Designing a small helical binder for a DUF3775 protein

A tryptophan sits at one side of this site, in a helix leading into a short loop, with several glutamates nearby. The surface belongs to a DUF3775 domain-containing protein from Paracoccaceae, and the binder is a helical minibinder of 76 residues. Every structure and outcome here is computed from a model of the interface, and none is measured.

Target sequence: MPEIHPDIVAQVILLAREAEDSGSSTARAELSAFIAGLTEDDALALVAIAWIGRESFAPEEWDEALSTARDEARSPTESYLAGLPQLAGYLEDGLEALGISAGEAEEDLM

Starting binder: ESEEERRRRAEEVKELGFEAFLASGGEASIPDIRKLVRKLAKERGFSKKAAKAVKEIFSRLVRAIEEERERIARRQ

The two are predicted to dock like this:
Amino acid sequence: MPEIHPDIVAQVILLAREAEDSGSSTARAELSAFIAGLTEDDALALVAIAWIGRESFAPEEWDEALSTARDEARSPTESYLAGLPQLAGYLEDGLEALGISAGEAEEDLM
Amino acid sequence: ESEEERRRRAEEVKELGFEAFLASGGEASIPDIRKLVRKLAKERGFSKKAAKAVKEIFSRLVRAIEEERERIARRQ
């Protein structure tokens, strides 16, 4: 099971939606900067959640997804994640598959 | 035979995944290939209850990809 705090994932989802909706390079940079400020473990957890959401891994394969994120890294994690045009959707779908609430940040958007 | 039929389907999915890796010029990442293979397995009738069979497909496929990446590296 992921150990990243759900509020962190929710914040990344919000920033990713802003970047996707606006197409703004400034919004994309803010997303990237936020991820760059996270611990390596949290950043890799985000990758694993996104891969589960895009169906590269089943939710039961959490350990495999995390291990693969460590082993297959070819660029900074923040650059990789910020470059995914569907990141917000992947993270939302990944949380749902893992049975995790996206948290309070989505409530603020309503 | 149920077991033999399952093995045949698994081999087909593995081969398609490896062919996709080759078509990428060896550039496709493991997660990219996994996404394709999971889609193909679903289309070939592997259910969620067949999770162990799908995991075995991935293990063999990853090994084949790693061996091919090493062969490519040695030619350079």

Each candidate carries mutations in the binder and is compared with the parent, the best design up to that point.

1. Q: Binder Ala28, in a loop, has no steady target contact, while Ile30 in helix 2 rests against the target's Glu72. What does A28I + I30V do? A: Predicted binding is reduced, and the starting design remains the parent. The candidate has no reliable pose. Valine is a carbon shorter and may reach the target less well, but either mutation could be responsible.

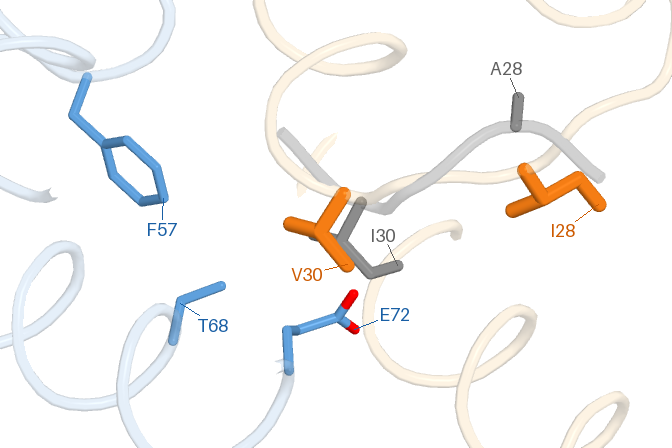
A28I + I30V near target Phe57, Thr68 and Glu72, with old side chains in gray, new ones in orange and target residues in blue. Each close-up shows one of several predicted models, with close polar atoms joined by dashes; the text follows the consensus of the predictions, so the two can differ.

2. Q: Binder Arg34 lies against target Ser56 and Phe57, hydrogen-bonds to the Ser56 backbone and forms a salt bridge with Glu61. Lys55, in binder helix 3, pairs with target Glu64. How does R34H + K55R fare? A: It is a poorer predicted binder, with an uncertain placement. Arginine preserves the charge at 55, but histidine is short and mostly neutral, so it probably cannot do Arg34's job.

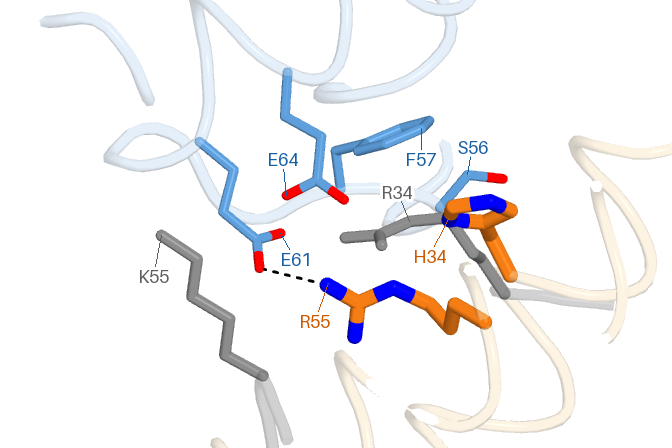
R34H + K55R beside target Ser56, Phe57, Glu61 and Glu64.

3. Q: Binder Arg38 runs along the target loop from Glu55 to Ala58, bonding to the Glu55 backbone and pairing with Glu61. Binder Arg69 pairs with target Glu72 but sits near the like-charged Arg74. What follows from R38K + R69L? A: The modelled interaction gets weaker, and no clear pose emerges. Lysine lacks arginine's broad hydrogen-bonding tip and leucine cannot form a salt bridge; either loss may matter.

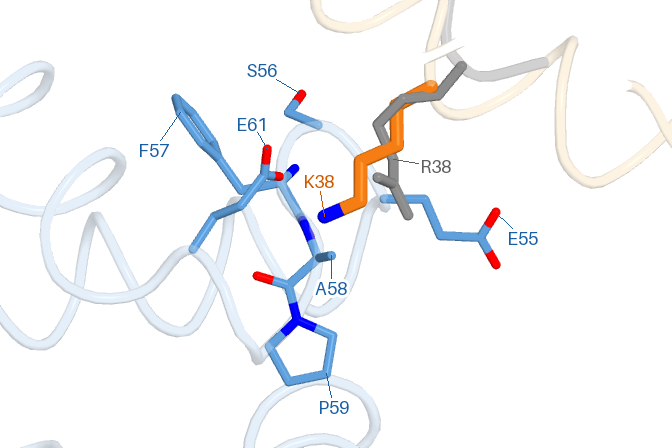
R38K, overlaid on the parent's pose, along target Glu55 to Glu61.

4. Q: Binder Ala28 has no steady partner, and Lys35 leans on target Ser56. What about A28I + K35Q? A: Predicted affinity increases, and this candidate becomes the parent. Ile28 makes no steady contact, while Gln35 touches and hydrogen-bonds to target Arg54. The pose shifts: binder Arg63 now bonds to target Thr68, and binder Arg38 trades its backbone bond and some loop packing for contact with target Glu55. A neutral amide plausibly suits a neighbouring arginine better than lysine does, though Ile28 may contribute too.

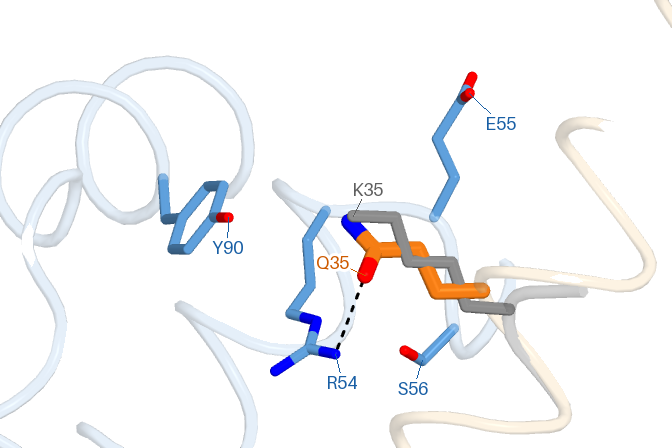
K35Q beside target Arg54, Glu55 and Ser56.

5. Q: Binder Pro31 sits against target Trp51, and its backbone bonds to Ser56. Binder Arg34 holds the target loop and now pairs with both Glu61 and Glu64. Where does P31F + R34T lead? A: Predicted binding is sharply reduced, and the model cannot settle on a pose. Phenylalanine may be too bulky for proline's place, and threonine has neither arginine's reach nor its charge.

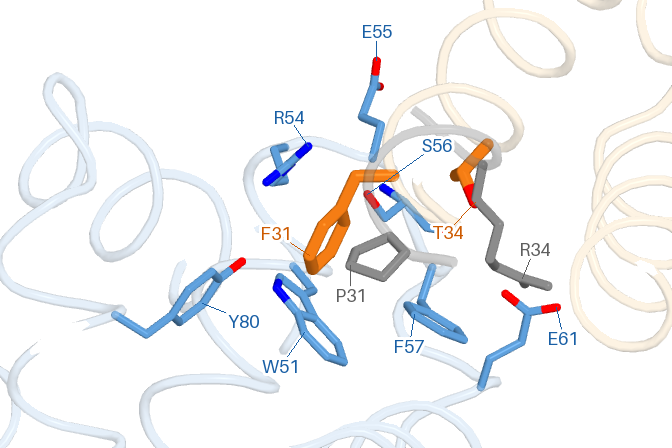
P31F + R34T, overlaid on the parent's pose, near target Trp51, Ser56, Phe57 and Glu61.

6. Q: In binder helix 3, Lys52 forms a salt bridge with target Glu61, and Arg63 hydrogen-bonds to target Thr68. What is the effect of K52L + R63V? A: This is a much poorer predicted binder, without a dependable pose. Both mutations replace a positive side chain with a hydrocarbon, which probably matches this acidic surface badly.

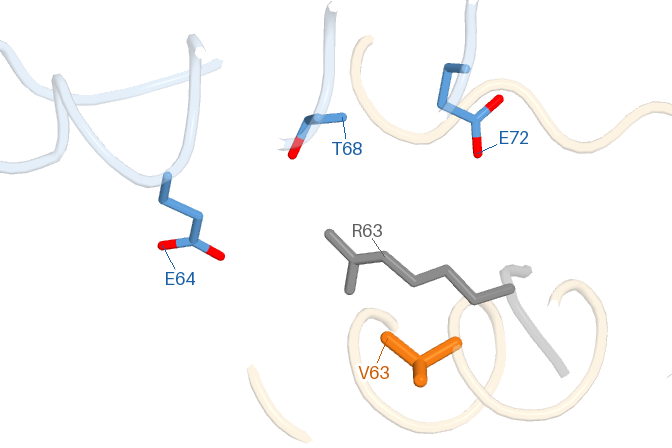
R63V near target Glu64, Thr68 and Glu72.

7. Q: Binder Ile30 now touches target Thr68 and Glu72, while binder Arg38 rests on target Glu55. What happens with I30F + R38K? A: The modelled interaction gets far weaker, and its geometry is unresolved. An aromatic ring may crowd the target helix. R38K has also lost with a different partner, which casts suspicion on lysine without isolating it.

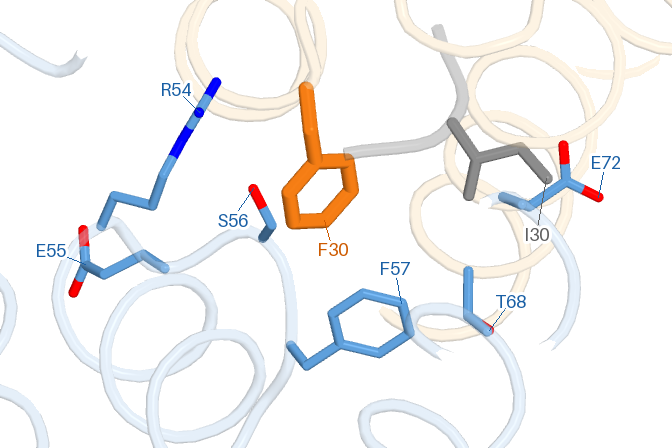
I30F, overlaid on the parent's pose, near target Phe57, Thr68 and Glu72.

8. Q: Target Arg54 has a salt bridge from binder Asp32 and a hydrogen bond from binder Gln35. How does D32Y + Q35D compare? A: It is predicted to diminish binding, and no trustworthy pose results. The negative charge moves about one helical turn, where a short aspartate may fail to recover the pairing. Tyrosine's bulk could also interfere.

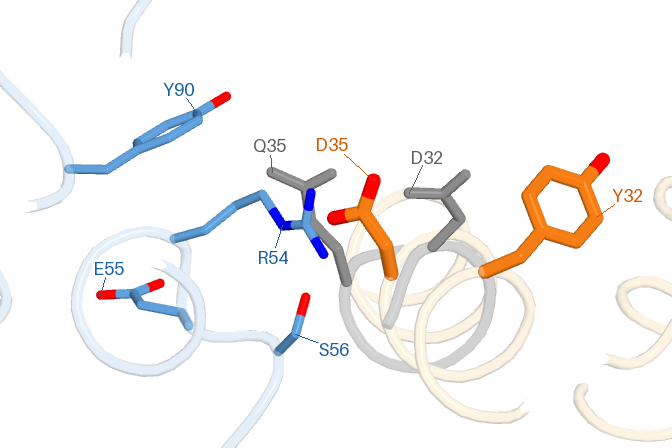
D32Y + Q35D beside target Arg54, Glu55 and Ser56.

9. Q: Binder Ile30 lies against target Thr68 and Glu72. Glu66, in binder helix 3, pairs with target Arg74 while sitting near the like-charged Glu72. What comes of I30Y + E66P? A: Predicted affinity decreases steeply, and the placement is uncertain. Proline removes the charge and is likely to disrupt the helix, while tyrosine may fit poorly at 30.

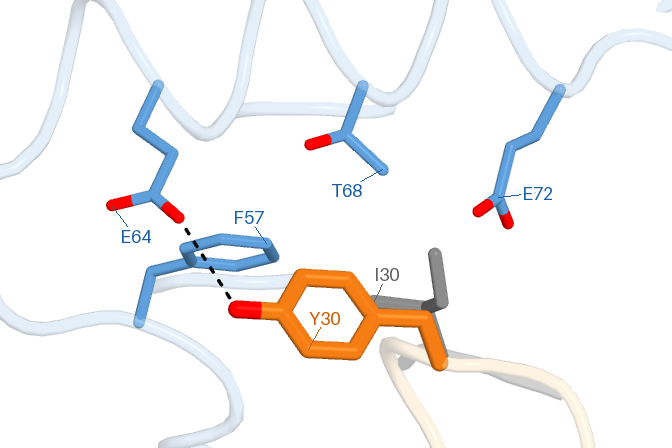
I30Y near target Phe57, Glu64, Thr68 and Glu72.

10. Q: Arg9 and Leu16 lie in binder helix 1, and neither steadily touches the target. What does R9L + L16E do? A: Predicted binding is greatly improved, making this the new parent. Neither new residue has a steady target contact. Elsewhere, binder Arg63 exchanges its bond to target Thr68 for salt bridges with Asp71 and Glu72, and binder Arg34 lets go of target Glu64. The contacts do not readily explain so large a gain; an effect on the binder's own fold is one possibility.

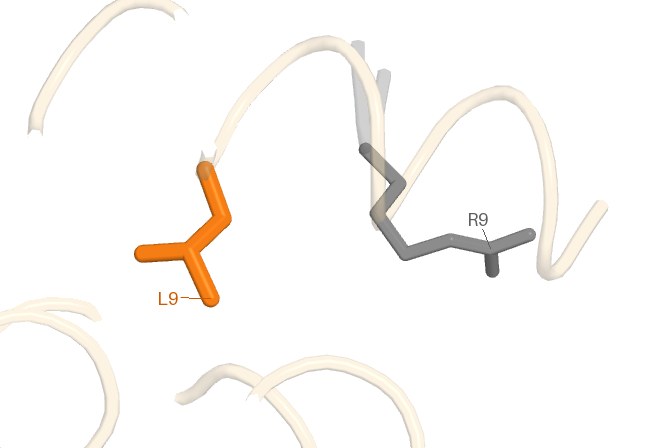
R9L, with the old binder overlaid on the new pose and no target residue close enough to draw.

11. Q: Binder Glu1, at the chain's start, has no steady contact, and binder Lys55 now hydrogen-bonds to the backbone of target Glu55. What should we expect of E1S + K55A? A: The modelled interaction gets stronger, and both mutations are carried forward. Neither Ser1 nor Ala55 steadily touches the target. Binder Arg38 takes up the bond to the target's Glu55 backbone and lies along Ser56 and Phe57, while binder Arg63 loses target Asp71. Removing lysine may free the loop for Arg38, though the mutations are not tested separately.

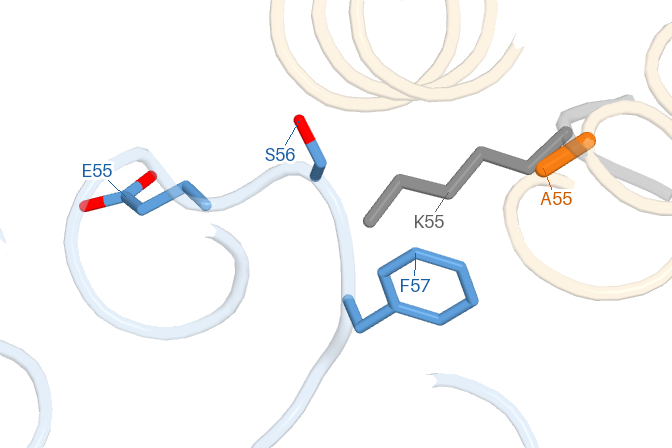
K55A near target Glu55, Ser56 and Phe57.

12. Q: Binder Ile30 contacts target Thr68 and Glu72, and binder Pro31 meets target Trp51 and Ser56. How does I30R + P31L turn out? A: Predicted binding is heavily reduced. Arg30 gains a salt bridge with target Glu72 but leaves Thr68, while Leu31 keeps proline's partners. Binder Arg38 shifts its backbone bond to target Ser56 and takes over Glu61 from binder Lys52. The contacts alone hardly explain the drop, but isoleucine's compact shape and proline's rigidity may be worth more than an added ion pair.

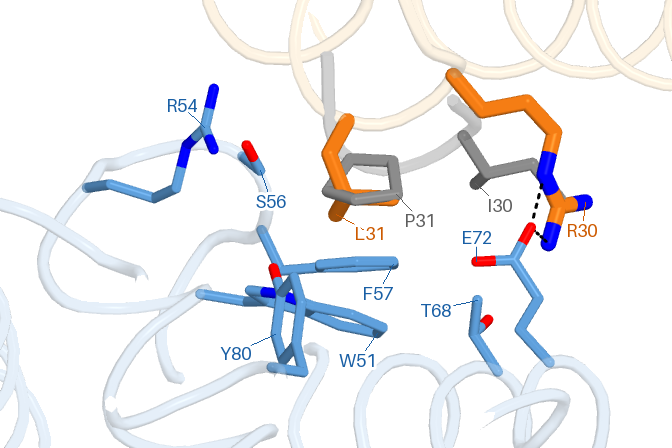
I30R + P31L near target Trp51, Ser56, Thr68 and Glu72.

13. Q: Glu19, in binder helix 1, has no steady target partner, whereas binder Arg34 engages target Ser56, Phe57 and Glu61. What about E19L + R34L? A: The candidate is a far poorer predicted binder. Leu19 makes no steady contact. Leu34 still touches target Ser56 and Phe57, but the backbone hydrogen bond and the salt bridge disappear. Binder Lys42 and Lys52 also lose their pairings with target Glu55 and Glu61, respectively. Packing alone seems insufficient at 34, although Leu19 may share the cost.

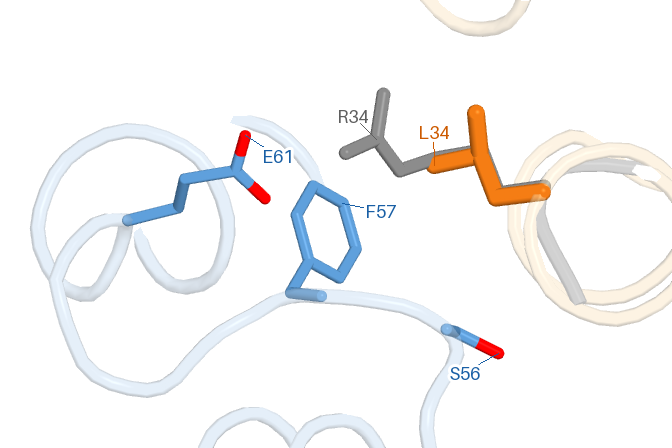
R34L beside target Ser56, Phe57 and Glu61.

14. Q: Binder Gln35 hydrogen-bonds to the side chain and backbone of target Arg54, and binder Lys52 pairs with target Glu61. What results from Q35F + K52E? A: Predicted affinity decreases greatly, with no convincing pose. Phenylalanine cannot supply the amide's hydrogen bonds, and glutamate at 52 would probably repel its former partner.

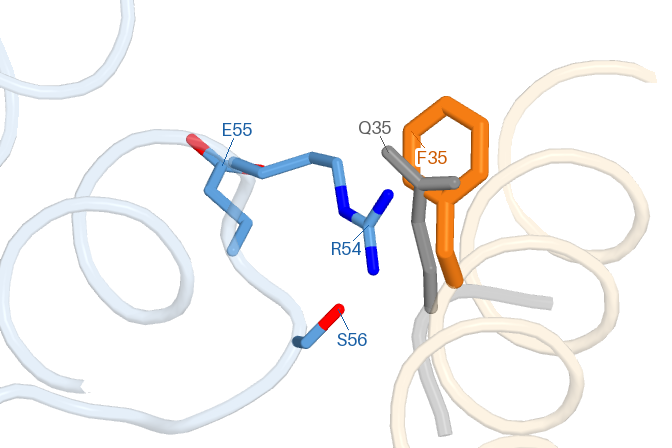
Q35F beside target Arg54, Glu55 and Ser56.

15. Q: Binder Arg34 spans the target loop and Glu61, and binder Glu66 reaches target Arg74. How does R34S + E66D fare? A: The pair is predicted to diminish binding severely, and the pose is left in doubt. Aspartate keeps the charge at 66 with less reach. Serine gives up both charge and length, making it the likelier cause.

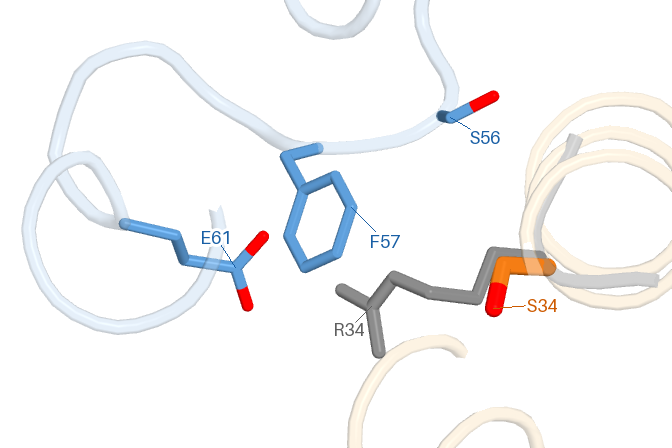
R34S, overlaid on the parent's pose, near target Ser56, Phe57 and Glu61.

16. Q: Binder Ile30 sits on target Thr68 and Glu72. Binder Arg38 bonds to the target's Glu55 backbone and covers Ser56, Phe57 and Ala58. What does I30Y + R38L bring? A: The modelled interaction gets much weaker. Of those target partners, Tyr30 keeps only Thr68 and Leu38 only Ser56. Binder Gln35 now leans on target Arg54 but loses its bond to that side chain. Leucine is probably too short and nonpolar to follow the loop, and tyrosine's extra size adds no partner.

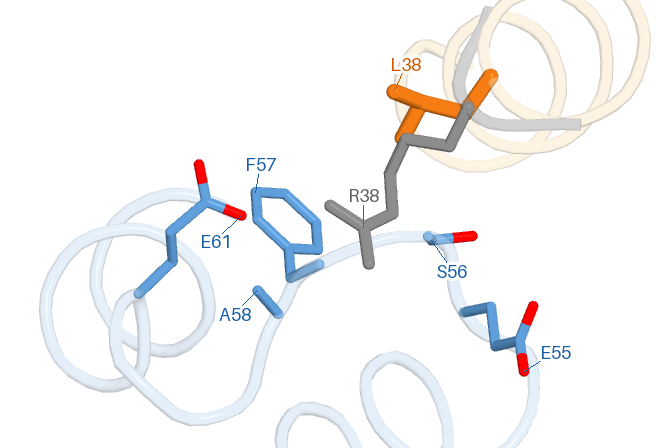
R38L along target Glu55, Ser56, Phe57 and Ala58.

17. Q: Binder Arg34 and Lys52 both pair with target Glu61, and Arg34 also holds the target loop. What is the effect of R34S + K52F? A: Predicted binding is reduced by a wide margin, and the model finds no secure placement. Neither replacement is charged, so the likely reason is that target Glu61 loses its partners, along with arginine's grip on the loop.

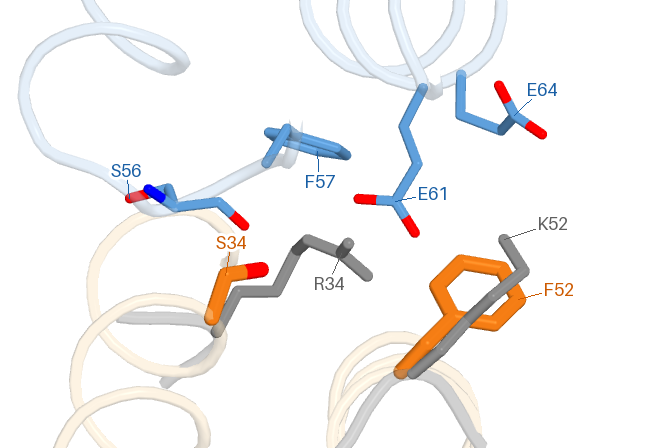
R34S + K52F, overlaid on the parent's pose, near target Ser56, Phe57, Glu61 and Glu64.

The best design overall is candidate 11, carrying E1S + R9L + L16E + A28I + K35Q + K55A. It is a far better predicted binder than the start, and its interface is modelled with confidence.

Final binder: SSEEERRRLAEEVKEEGFEAFLASGGEISIPDIRQLVRKLAKERGFSKKAAKAVAEIFSRLVRAIEEERERIARRQ

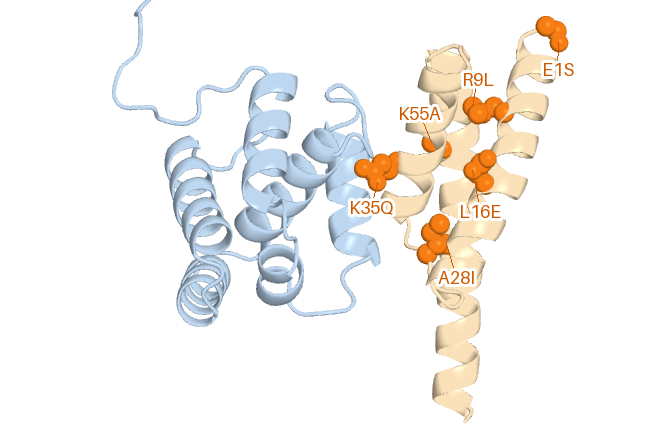
The final complex, with the target in pale blue, the binder in pale orange and side chains that differ from the start as orange spheres.

So what does this target want? Because the mutations come in pairs, the lessons for single positions are inferences. The predictions favor a binder whose helix 2 carries the interface: compact Ile30 against target Thr68 and Glu72, Pro31 against target Trp51, and Asp32 with the neutral amide of Gln35 at target Arg54. They favor arginine at binder positions 34 and 38, long enough to lie along the target loop and able to hydrogen-bond to its backbone.

Around that core, the favored design matches charges. Binder Lys42, Lys52 and Arg63 meet target Glu55, Glu61 and Glu72, respectively, while binder Glu66 and Glu70 meet target Arg74. A small residue serves at binder position 55, and positions away from the interface deserve attention, since the largest predicted gain comes from helix 1.

The predictions argue against replacing either loop-binding arginine, enlarging binder positions 30 or 31, removing the positive charge at 52, or putting proline into the middle of helix 3.